Interviewer: The target is 2-phospho-L-lactate guanylyltransferase, with this sequence: MQATSYTYDPETRSGSVLLDDGTPVEFDAAAFDAGGLRLLRPGQRVRIETEGAGGSLRITLVTLQTL

The starting antibody Fv, numbered sequentially along each chain, is: VH: EVQLVESGGGVVQPGRSLRLSCAASEFTFKGSYMHWVRQAPGKGLEWVALIWFRVDVKYYADSVKGRFTISRDNSKNTLYLQMNSLRAEDTAVYYCARDDLVDKDSGFYMDVWGQGTTVTVSS VL: EIVMTQSPAFMSATPGDKVNISCKASQDIFIDVNWYQQKPGEAAIFIIQEASKRTPGISPRFSGSGYGTDFTLTINNIESEDAAYYFCLQTLFIPSTFGGGTKVEIK

Predicted structure:
């Protein structure tokens, strides 16, 4: 699933992404660390993995979109 | 005037263990990633392990996974590398390095390195 | 993990030469390459940040360029003091990975 990086806090290693419809979804340090990135910059295209649906949607991995 | 000082290197036989230490002056490791990097004689640099000093987030190179353990003592501002089951290919100069994302806008990536400590594994 | 292919492994230069050292990443890493200088028995010195930004105190003879997968360190008007081992480091993905290094010798 693709999204766009919106916020990232390097102290907590957490942040948020925007889905393609503009919906913000938060990710925690575990999801960030699972993606193997050292940092994330706002506006970058990301690949996310998720569990659940609708209001229970949870990001389990965030990393950069591969070409 | 930030300095990192490695210690604990030596000459050991294969299968033995060593513990390396890295002590910092003039700053705390809190909020930093700290790294171990090694350089075999006449070879390039190889990343070995990292730890985020705030929490137990650790990563290892495949070549050392299961044999080496990175750890820290935040109260002593000291980074450790426990090296077990040493092999001849672990022979290298071992450096510690800082990656201080929290205190800088763009982050510094291995901006401070120690002088290195030499590990020789030979029969 | 990201493979950084650095070339050449060795070069010999004459004072005043322009020297180029290449690093190629196995995938897109945007601008997330650092360059370091290391003289024998010494700690590495951080010279270029984020592909192109010289760190404080580094001579303007050093410059970096590149984006994506192809990166270059350039040393203009090379001097005898520039004889060293140079290496790149990708800084986007954990683990950070090094190029194989380039030993620069000055005649």
């Amino acid at each position: 699933m693709q999204a766009t990086s919106y916020t990232y806090d390097p102290e907590t290693r957490s942040g948020s992404v925007l889905l393609d419809d503009g919906t913000p979804v938060e990710f925690d340090a575990a999801a960030f660390d699972a993606g193997g990135l050292r940092l994330l910059r706002p506006g970058q295209r990301v690949r996310i993995e998720t569990e659940g649906a609708g209001g229970s949607l949870r990001i389990t991995l965030v990393t950069l979109q591969t070409l | 005037e930030v300095q990192l000082v490695e210690s604990g290197g030596g000459v050991v036989q294969p299968g033995r263990s060593l513990r390396l230490s890295c002590a910092a002056s003039e700053f705390t490791f809190k909020g930093s990633y700290m790294h171990w990097v090694r350089q075999a004689p006449g070879k390039g640099l190889e990343w070995v392990a990292l730890i985020w000093f705030r929490v137990d987030v650790k990563y290892y190179a495949d070549s050392v996974k299961g044999r080496f353990t990175i750890s820290r003592d935040n109260s002593k501002n000291t980074l450790y590398l426990q090296m077990n089951s040493l092999r001849a290919e672990d022979t290298a100069v071992y450096y510690c390095a800082r990656d201080d994302l929290v205190d800088k806008d763009s982050g510094f990536y291995m901006d401070v390195w120690g002088q290195g400590t030499t590990v020789t594994v030979s029969s | 993990e990201i493979v950084m292919t650095q070339s050449p492994a060795f070069m010999s230069a004459t004072p005043g030469d322009k020297v180029n050292i290449s690093c190629k990443a196995s995938q897109d890493i945007f601008i997330d390459v650092n360059w370091y200088q290391q003289k024998p028995g010494e700690a590495a010195i951080f010279i270029i940040q984020e592909a192109s930004k010289r760190t404080p105190g580094i001579s303007p003879r050093f410059s970096g360029s590149g984006y994506g997968t192809d990166f270059t360190l350039t040393i203009n008007n090379i001097e005898s003091e520039d004889a060293a081992y140079y290496f790149c480091l990708q800084t986007l993905f954990i683990p950070s990975t090094f190029g194989g290094g380039t030993k620069v010798e000055i005649k």

Designer: All structures and binding effects here are computed predictions, not measurements.

Interviewer: Is light-chain I94T, in CDR-L3, likely to reinforce the interaction? The starting antibody has no reliable pose, so Ile94's contacts are unknown.

Designer: No, it is predicted to undermine it, and the starting design remains the parent sequence. The mutant has no reliable pose either, so contacts can't explain the loss.

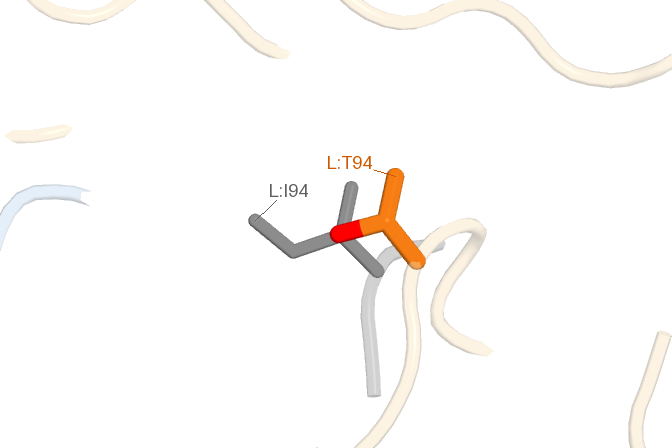
Light-chain I94T, overlaid with the old side chain gray and the new orange; target residues, blue elsewhere, are too distant to draw. Here and below, any dashes link polar atoms that lie close in one sampled model; some don't hold up in repeat predictions, and the text doesn't count them.

Interviewer: Does heavy-chain F53K with light-chain L92I damage binding? Neither old residue can be placed against the target.

Designer: It doesn't; predicted binding improves, and this becomes the parent sequence. A defined pose appears, with heavy-chain Lys53 forming a salt bridge to target Glu11. Light-chain Ile92 rests against target Leu39 and makes a backbone-to-backbone hydrogen bond with target Arg38. The charge pairing, the hydrophobic fit or both could be responsible.

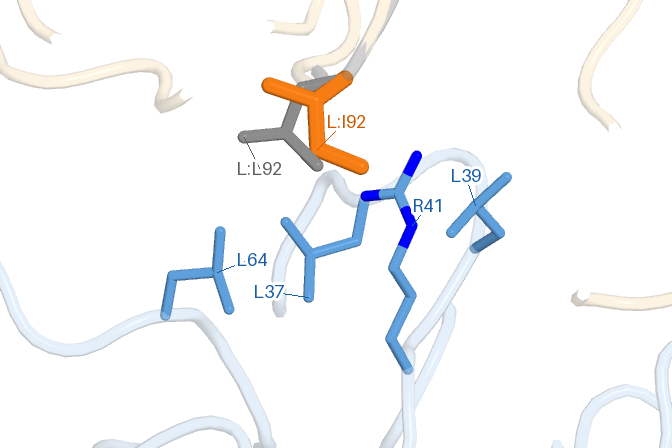
Light-chain L92I with target Leu37, Leu39, Arg41 and Leu64.

Interviewer: Heavy-chain Trp52 lies against target Glu11 and Arg13. Light-chain Ile94 touches target Leu37 and Arg38 and shares a backbone hydrogen bond with Gly36. Does heavy-chain W52R with light-chain I94S help or hurt?

Designer: It hurts in the prediction, and the pose becomes uncertain. Replacing two hydrophobic side chains with polar ones may cost packing, but their effects can't be separated.

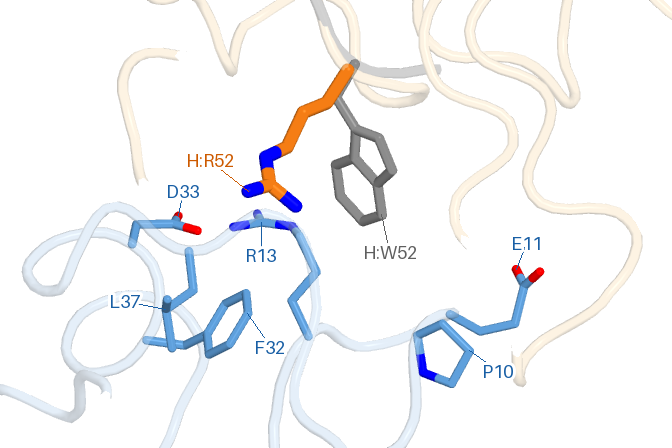
Heavy-chain W52R overlaid on the parent pose, near target Pro10, Glu11 and Arg13.

Interviewer: In CDR-H3, heavy-chain Asp99 forms a salt bridge with target Arg38. Is D99R bad news for binding?

Designer: Yes, very bad news by the prediction. No dependable pose remains. The substitution would put a positive charge opposite the target's arginine, probably turning attraction into repulsion.

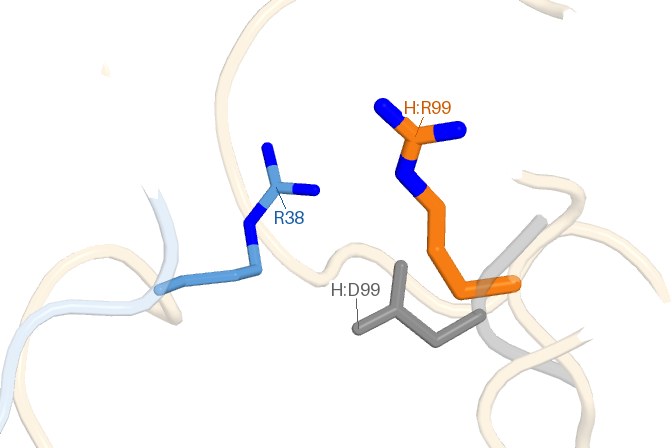
Heavy-chain D99R overlaid on the parent pose, with target Arg38.

Interviewer: Is light-chain I94E likely to strengthen the interaction? It replaces the isoleucine lying along target Gly36, Leu37 and Arg38.

Designer: No, it is expected to weaken it, and the mutant can't be placed reliably. An acid near target Arg38 might look attractive, but this position seems to need nonpolar packing more than another charge.

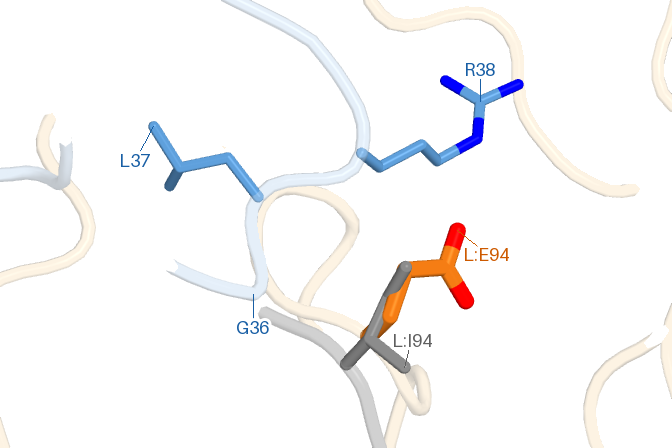
Light-chain I94E with target Gly36, Leu37 and Arg38.

Interviewer: Assess whether heavy-chain D99S with light-chain I94V damages binding. Both old residues meet target Arg38, one by charge and one by packing.

Designer: It does; predicted binding suffers greatly, with no settled pose. Serine can't form the salt bridge, and valine offers less packing surface. I suspect the missing charge, though this pair doesn't isolate it.

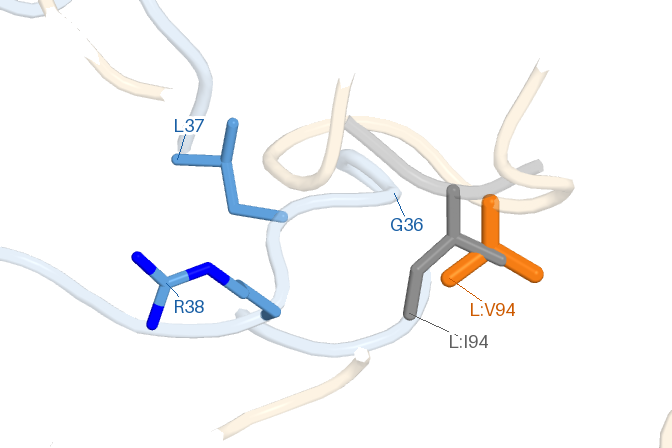
Light-chain I94V beside target Gly36, Leu37 and Arg38.

Interviewer: Heavy-chain Tyr59, in CDR-H2, hydrogen-bonds to target Asp33. Does Y59H help or hurt?

Designer: Neither, as modelled, so the parent sequence stays. Histidine makes no lasting target contact, while heavy-chain Arg54 gains a hydrogen bond to the backbone of target Glu11. The tyrosine's bond may be worth little, or the new one may compensate.

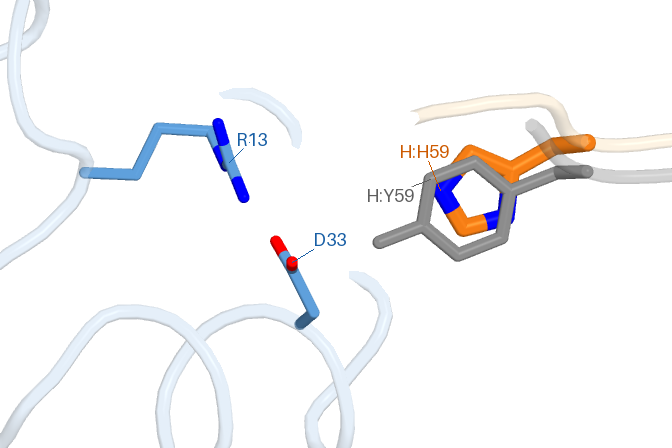
Heavy-chain Y59H with target Arg13 and Asp33.

Interviewer: Is heavy-chain Y59N/K104S bad news? It replaces that same tyrosine and a CDR-H3 lysine with no consistent target contact.

Designer: No, it's predicted to be neither good nor bad, and it isn't kept. Heavy-chain Asn59 has no steady partner, Ser104 only grazes target Arg41, and heavy-chain Trp52 loses its packing against target Glu11. Again, the bond to target Asp33 looks dispensable.

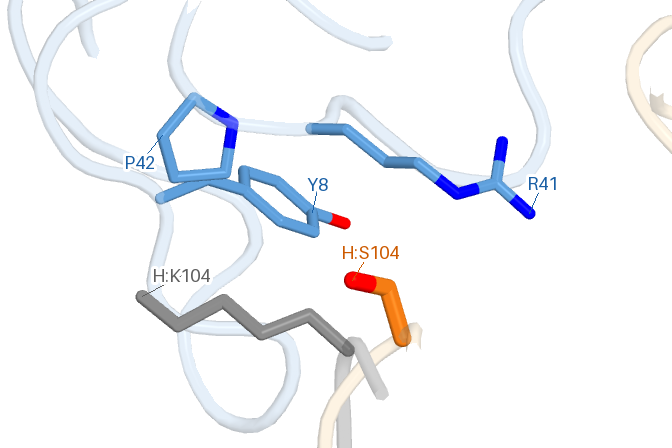
Heavy-chain K104S with target Tyr8, Arg41 and Pro42.

Interviewer: Light-chain Ile92 touches target Leu39 and bonds to the backbone of Arg38. Is I92V likely to reinforce the interaction?

Designer: No, the prediction has it undermined, and the pose is no longer clear. Valine keeps the branching but is one carbon smaller, so it may fill the space beside target Leu39 less well.

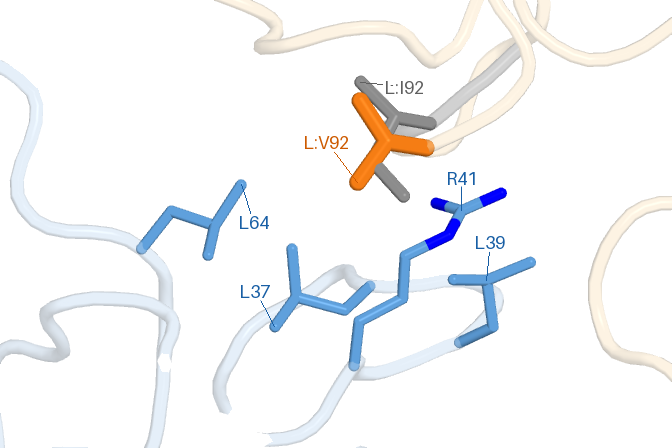
Light-chain I92V with target Leu37, Leu39, Arg41 and Leu64.

Interviewer: Does heavy-chain W52R/D105W damage binding? Trp52 sits against target Glu11 and Arg13, while heavy-chain Asp105 has no stable contact.

Designer: It doesn't; computed binding improves, and both substitutions enter the parent sequence. Heavy-chain Arg52 hydrogen-bonds to the backbone of target Arg38 and lies against target Arg13, despite their like charges. Heavy-chain Trp105 covers target Arg41 and Pro42, with a backbone hydrogen bond to Arg41, and heavy-chain Lys104 now reaches target Pro10. The tryptophan's broad surface plausibly contributes, but neither substitution appears alone, and W52R also features in an earlier losing pair.

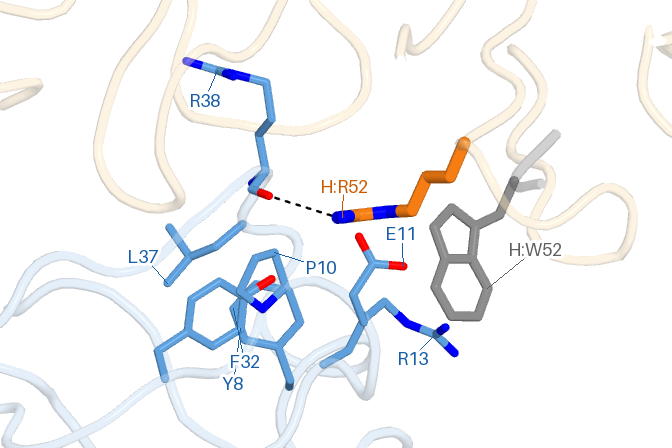
Heavy-chain W52R among target Pro10, Glu11, Arg13 and Arg38.

Interviewer: Does heavy-chain K104R/Y109I with light-chain I92A/F93I help or hurt? Heavy-chain Lys104 contacts target Tyr8 and Pro10, and heavy-chain Tyr109 leans on target Arg38. Light-chain Ile92 and Phe93 together cover target Leu37, Leu39 and Leu64.

Designer: It hurts badly in the prediction, leaving no trustworthy pose. Shrinking both light-chain residues probably strips packing from the target's leucine patch, although the heavy-chain substitutions may share the blame.

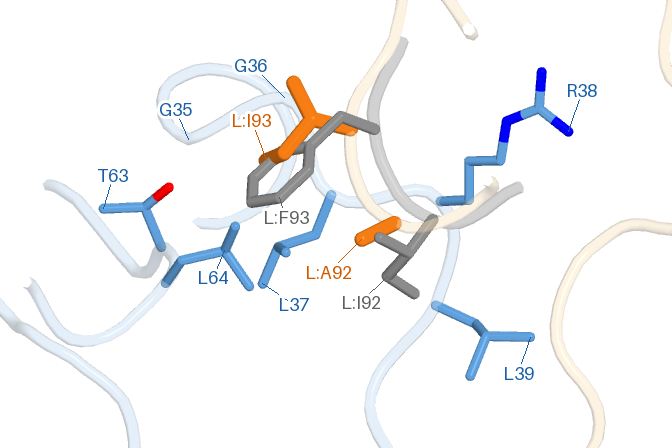
Light-chain I92A/F93I with target Leu37, Arg38, Leu39 and Leu64.

Interviewer: Is heavy-chain D99Q bad news, at the aspartate paired with target Arg38?

Designer: Yes, modelled binding falls sharply and the pose is unresolved. Glutamine can hydrogen-bond but carries no charge, which suggests that polarity alone isn't enough here.

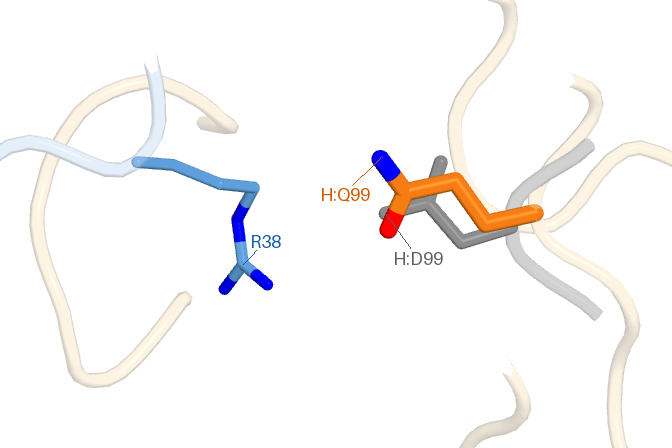
Heavy-chain D99Q with target Arg38.

Interviewer: Is heavy-chain D99E, at that same salt bridge, likely to reinforce the interaction?

Designer: Yes, it is predicted to, and it joins the parent sequence. Glutamate keeps the bridge to target Arg38, though heavy-chain Trp105 loses its backbone hydrogen bond to target Arg41. The longer acid may meet its partner at a better angle. A need for negative charge also fits the arginine, serine and glutamine mutants.

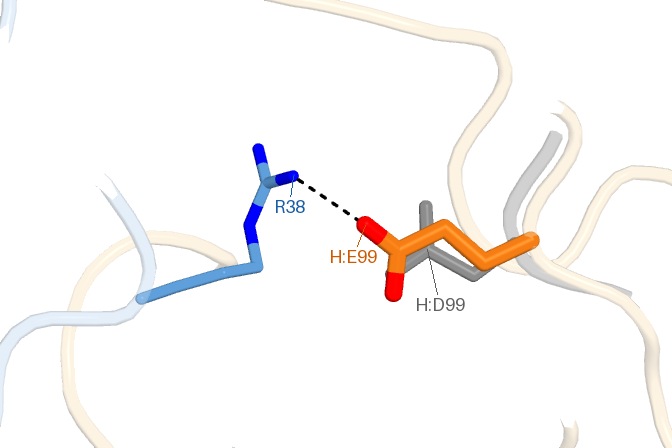
Heavy-chain D99E with target Arg38.

Interviewer: Assess whether heavy-chain F108Y with light-chain F93E damages binding. Heavy-chain Phe108 has no persistent contact, while light-chain Phe93 nestles against target Leu37 and Leu64.

Designer: It does; predicted binding suffers severely, and no clear pose emerges. A carboxylate is a poor match for leucines, so F93E is the likelier cause, but I can't rule out the tyrosine.

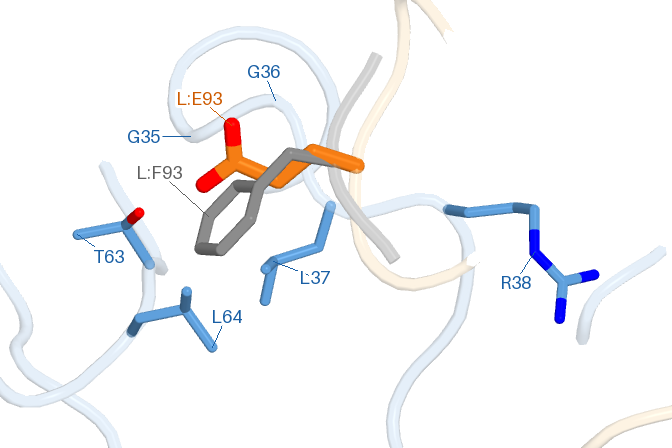
Light-chain F93E with target Leu37, Arg38, Thr63 and Leu64.

Interviewer: Does heavy-chain R52W/K53F/W105E with light-chain I92L help or hurt? In that order, the old residues contact target Arg13 and Arg38; Glu11; Arg41 and Pro42; and Arg38 and Leu39.

Designer: It hurts greatly, as computed, and the pose shifts. Heavy-chain Trp52 spreads along target Pro10 through Arg13, but heavy-chain Phe53 only brushes target Glu11, and heavy-chain Glu105 finds no steady partner. Light-chain Leu92 keeps the backbone bond while trading target Leu39 for Leu37 and Leu64. Heavy-chain Tyr59, Lys104 and Tyr109 also lose contacts. The lost salt bridge and packing probably outweigh what is gained.

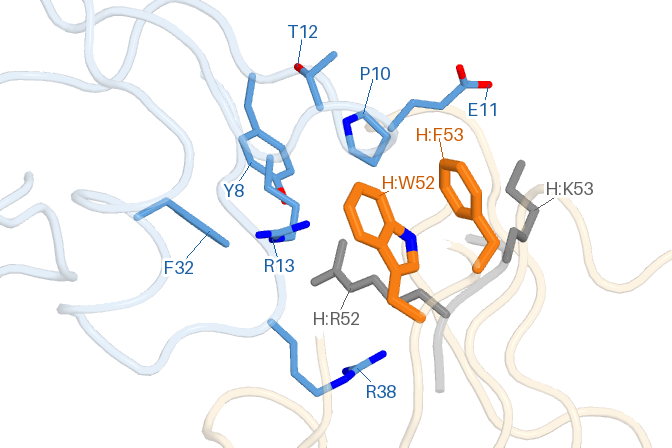
Heavy-chain R52W/K53F with target Pro10, Glu11, Thr12, Arg13 and Arg38.

Interviewer: Is heavy-chain V57Q with light-chain I94L bad news? The valine touches target Arg13, and the isoleucine lies against target Arg38 while bonding to Gly36.

Designer: Yes, the predicted loss is large. Heavy-chain Gln57 merely skims target Glu11 and Arg13. Light-chain Leu94 retains the backbone bond but loses the packing, and heavy-chain Tyr59 loses hydrogen bonds to target Arg13 and Asp33. Side-chain shape may matter at either site.

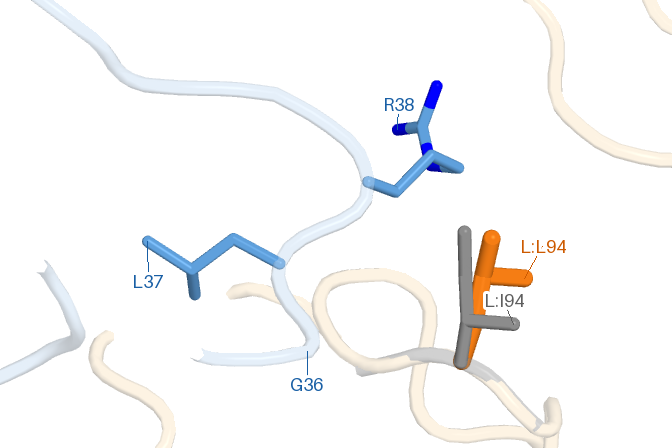
Light-chain I94L with target Gly36, Leu37 and Arg38.

Interviewer: Is heavy-chain R52V/Y109Q with light-chain I31L/T91W likely to reinforce the interaction? Heavy-chain Arg52 contacts target Arg13 and Arg38, and heavy-chain Tyr109 rests on the latter. Light-chain Thr91 has a backbone hydrogen bond to target Arg38, while light-chain Ile31 has no regular contact.

Designer: Yes, the prediction has it strongly reinforced, making this the parent sequence. Light-chain Trp91 presses against target Arg38 and Leu39, while the other three new residues make no sustained contact. Heavy-chain Tyr33 now meets target Arg38, and light-chain Asp28 meets target Thr66. Against that, heavy-chain Lys104 leaves target Pro10, and heavy-chain Arg54 approaches the like-charged target Arg13. Aromatic packing around target Arg38 is a plausible reason for the gain, but no single substitution can take the credit.

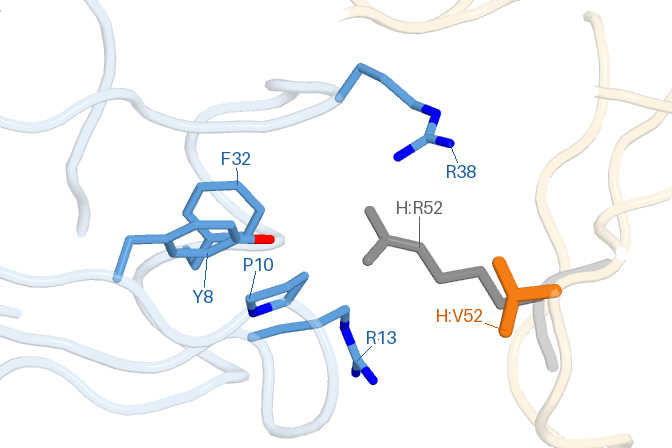
Heavy-chain R52V with target Tyr8, Pro10, Arg13, Phe32 and Arg38.

Interviewer: In CDR-L1, light-chain Phe30 lies over target Leu64 and Thr66. Does F30D damage binding?

Designer: It does; modelled binding suffers heavily. The aspartate makes only a glancing contact with target Gln44, and heavy-chain Arg54 and Val57 no longer engage target Arg13. A small charged group apparently can't replace the ring on this largely nonpolar surface.

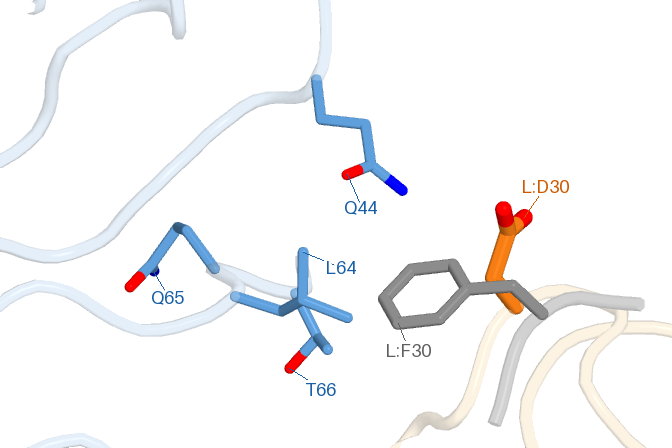
Light-chain F30D with target Gln44, Leu64, Gln65 and Thr66.

Interviewer: Which design comes out best overall?

Designer: The one carrying heavy-chain W52V/F53K/D99E/D105W/Y109Q and light-chain I31L/T91W/L92I. It has a confidently modelled interface and is predicted to bind far better than the start. Its sequence is: VH: EVQLVESGGGVVQPGRSLRLSCAASEFTFKGSYMHWVRQAPGKGLEWVALIVKRVDVKYYADSVKGRFTISRDNSKNTLYLQMNSLRAEDTAVYYCAREDLVDKWSGFQMDVWGQGTTVTVSS VL: EIVMTQSPAFMSATPGDKVNISCKASQDIFLDVNWYQQKPGEAAIFIIQEASKRTPGISPRFSGSGYGTDFTLTINNIESEDAAYYFCLQWIFIPSTFGGGTKVEIK

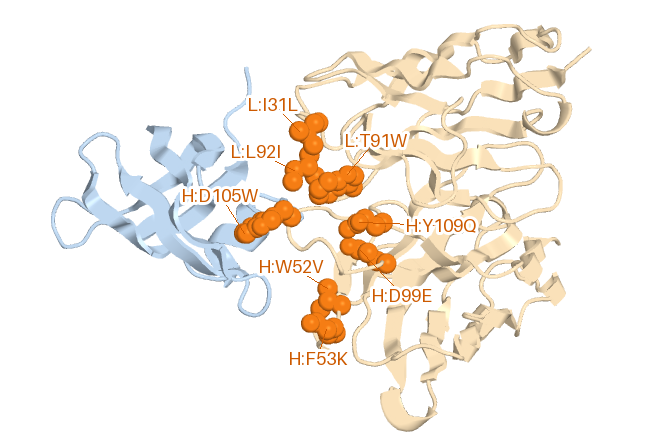
The whole final complex, with the target pale blue, the binder pale orange and side chains that differ from the start as orange spheres.

Interviewer: What does this target want from a binder?

Designer: The predictions favor building around target Arg38, with an acid at heavy-chain 99, preferably glutamate. Heavy-chain Tyr33, Leu50 and Phe108 and light-chain Trp91 pack around that arginine. Light-chain Ile92 and Ile94 bond to the backbone of target Arg38 and Gly36 respectively, and isoleucine's shape appears to suit both positions.

They also favor hydrophobic cover for target Leu37, Leu39 and Leu64, supplied by light-chain Phe30, Trp91, Ile92 and Phe93. Elsewhere, heavy-chain Lys53 pairs with target Glu11, and heavy-chain Trp105 lies over target Arg41 and Pro42. Light-chain Asp32 and Glu50 also form salt bridges with target Arg41, though no mutant tests them.

Heavy-chain 59 tolerates histidine or asparagine, and heavy-chain 52 needn't contact the target. The predictions argue against neutralizing or reversing the charge at heavy-chain 99, putting acids at light-chain 30, 93 or 94, and trimming or reshaping the two CDR-L3 isoleucines.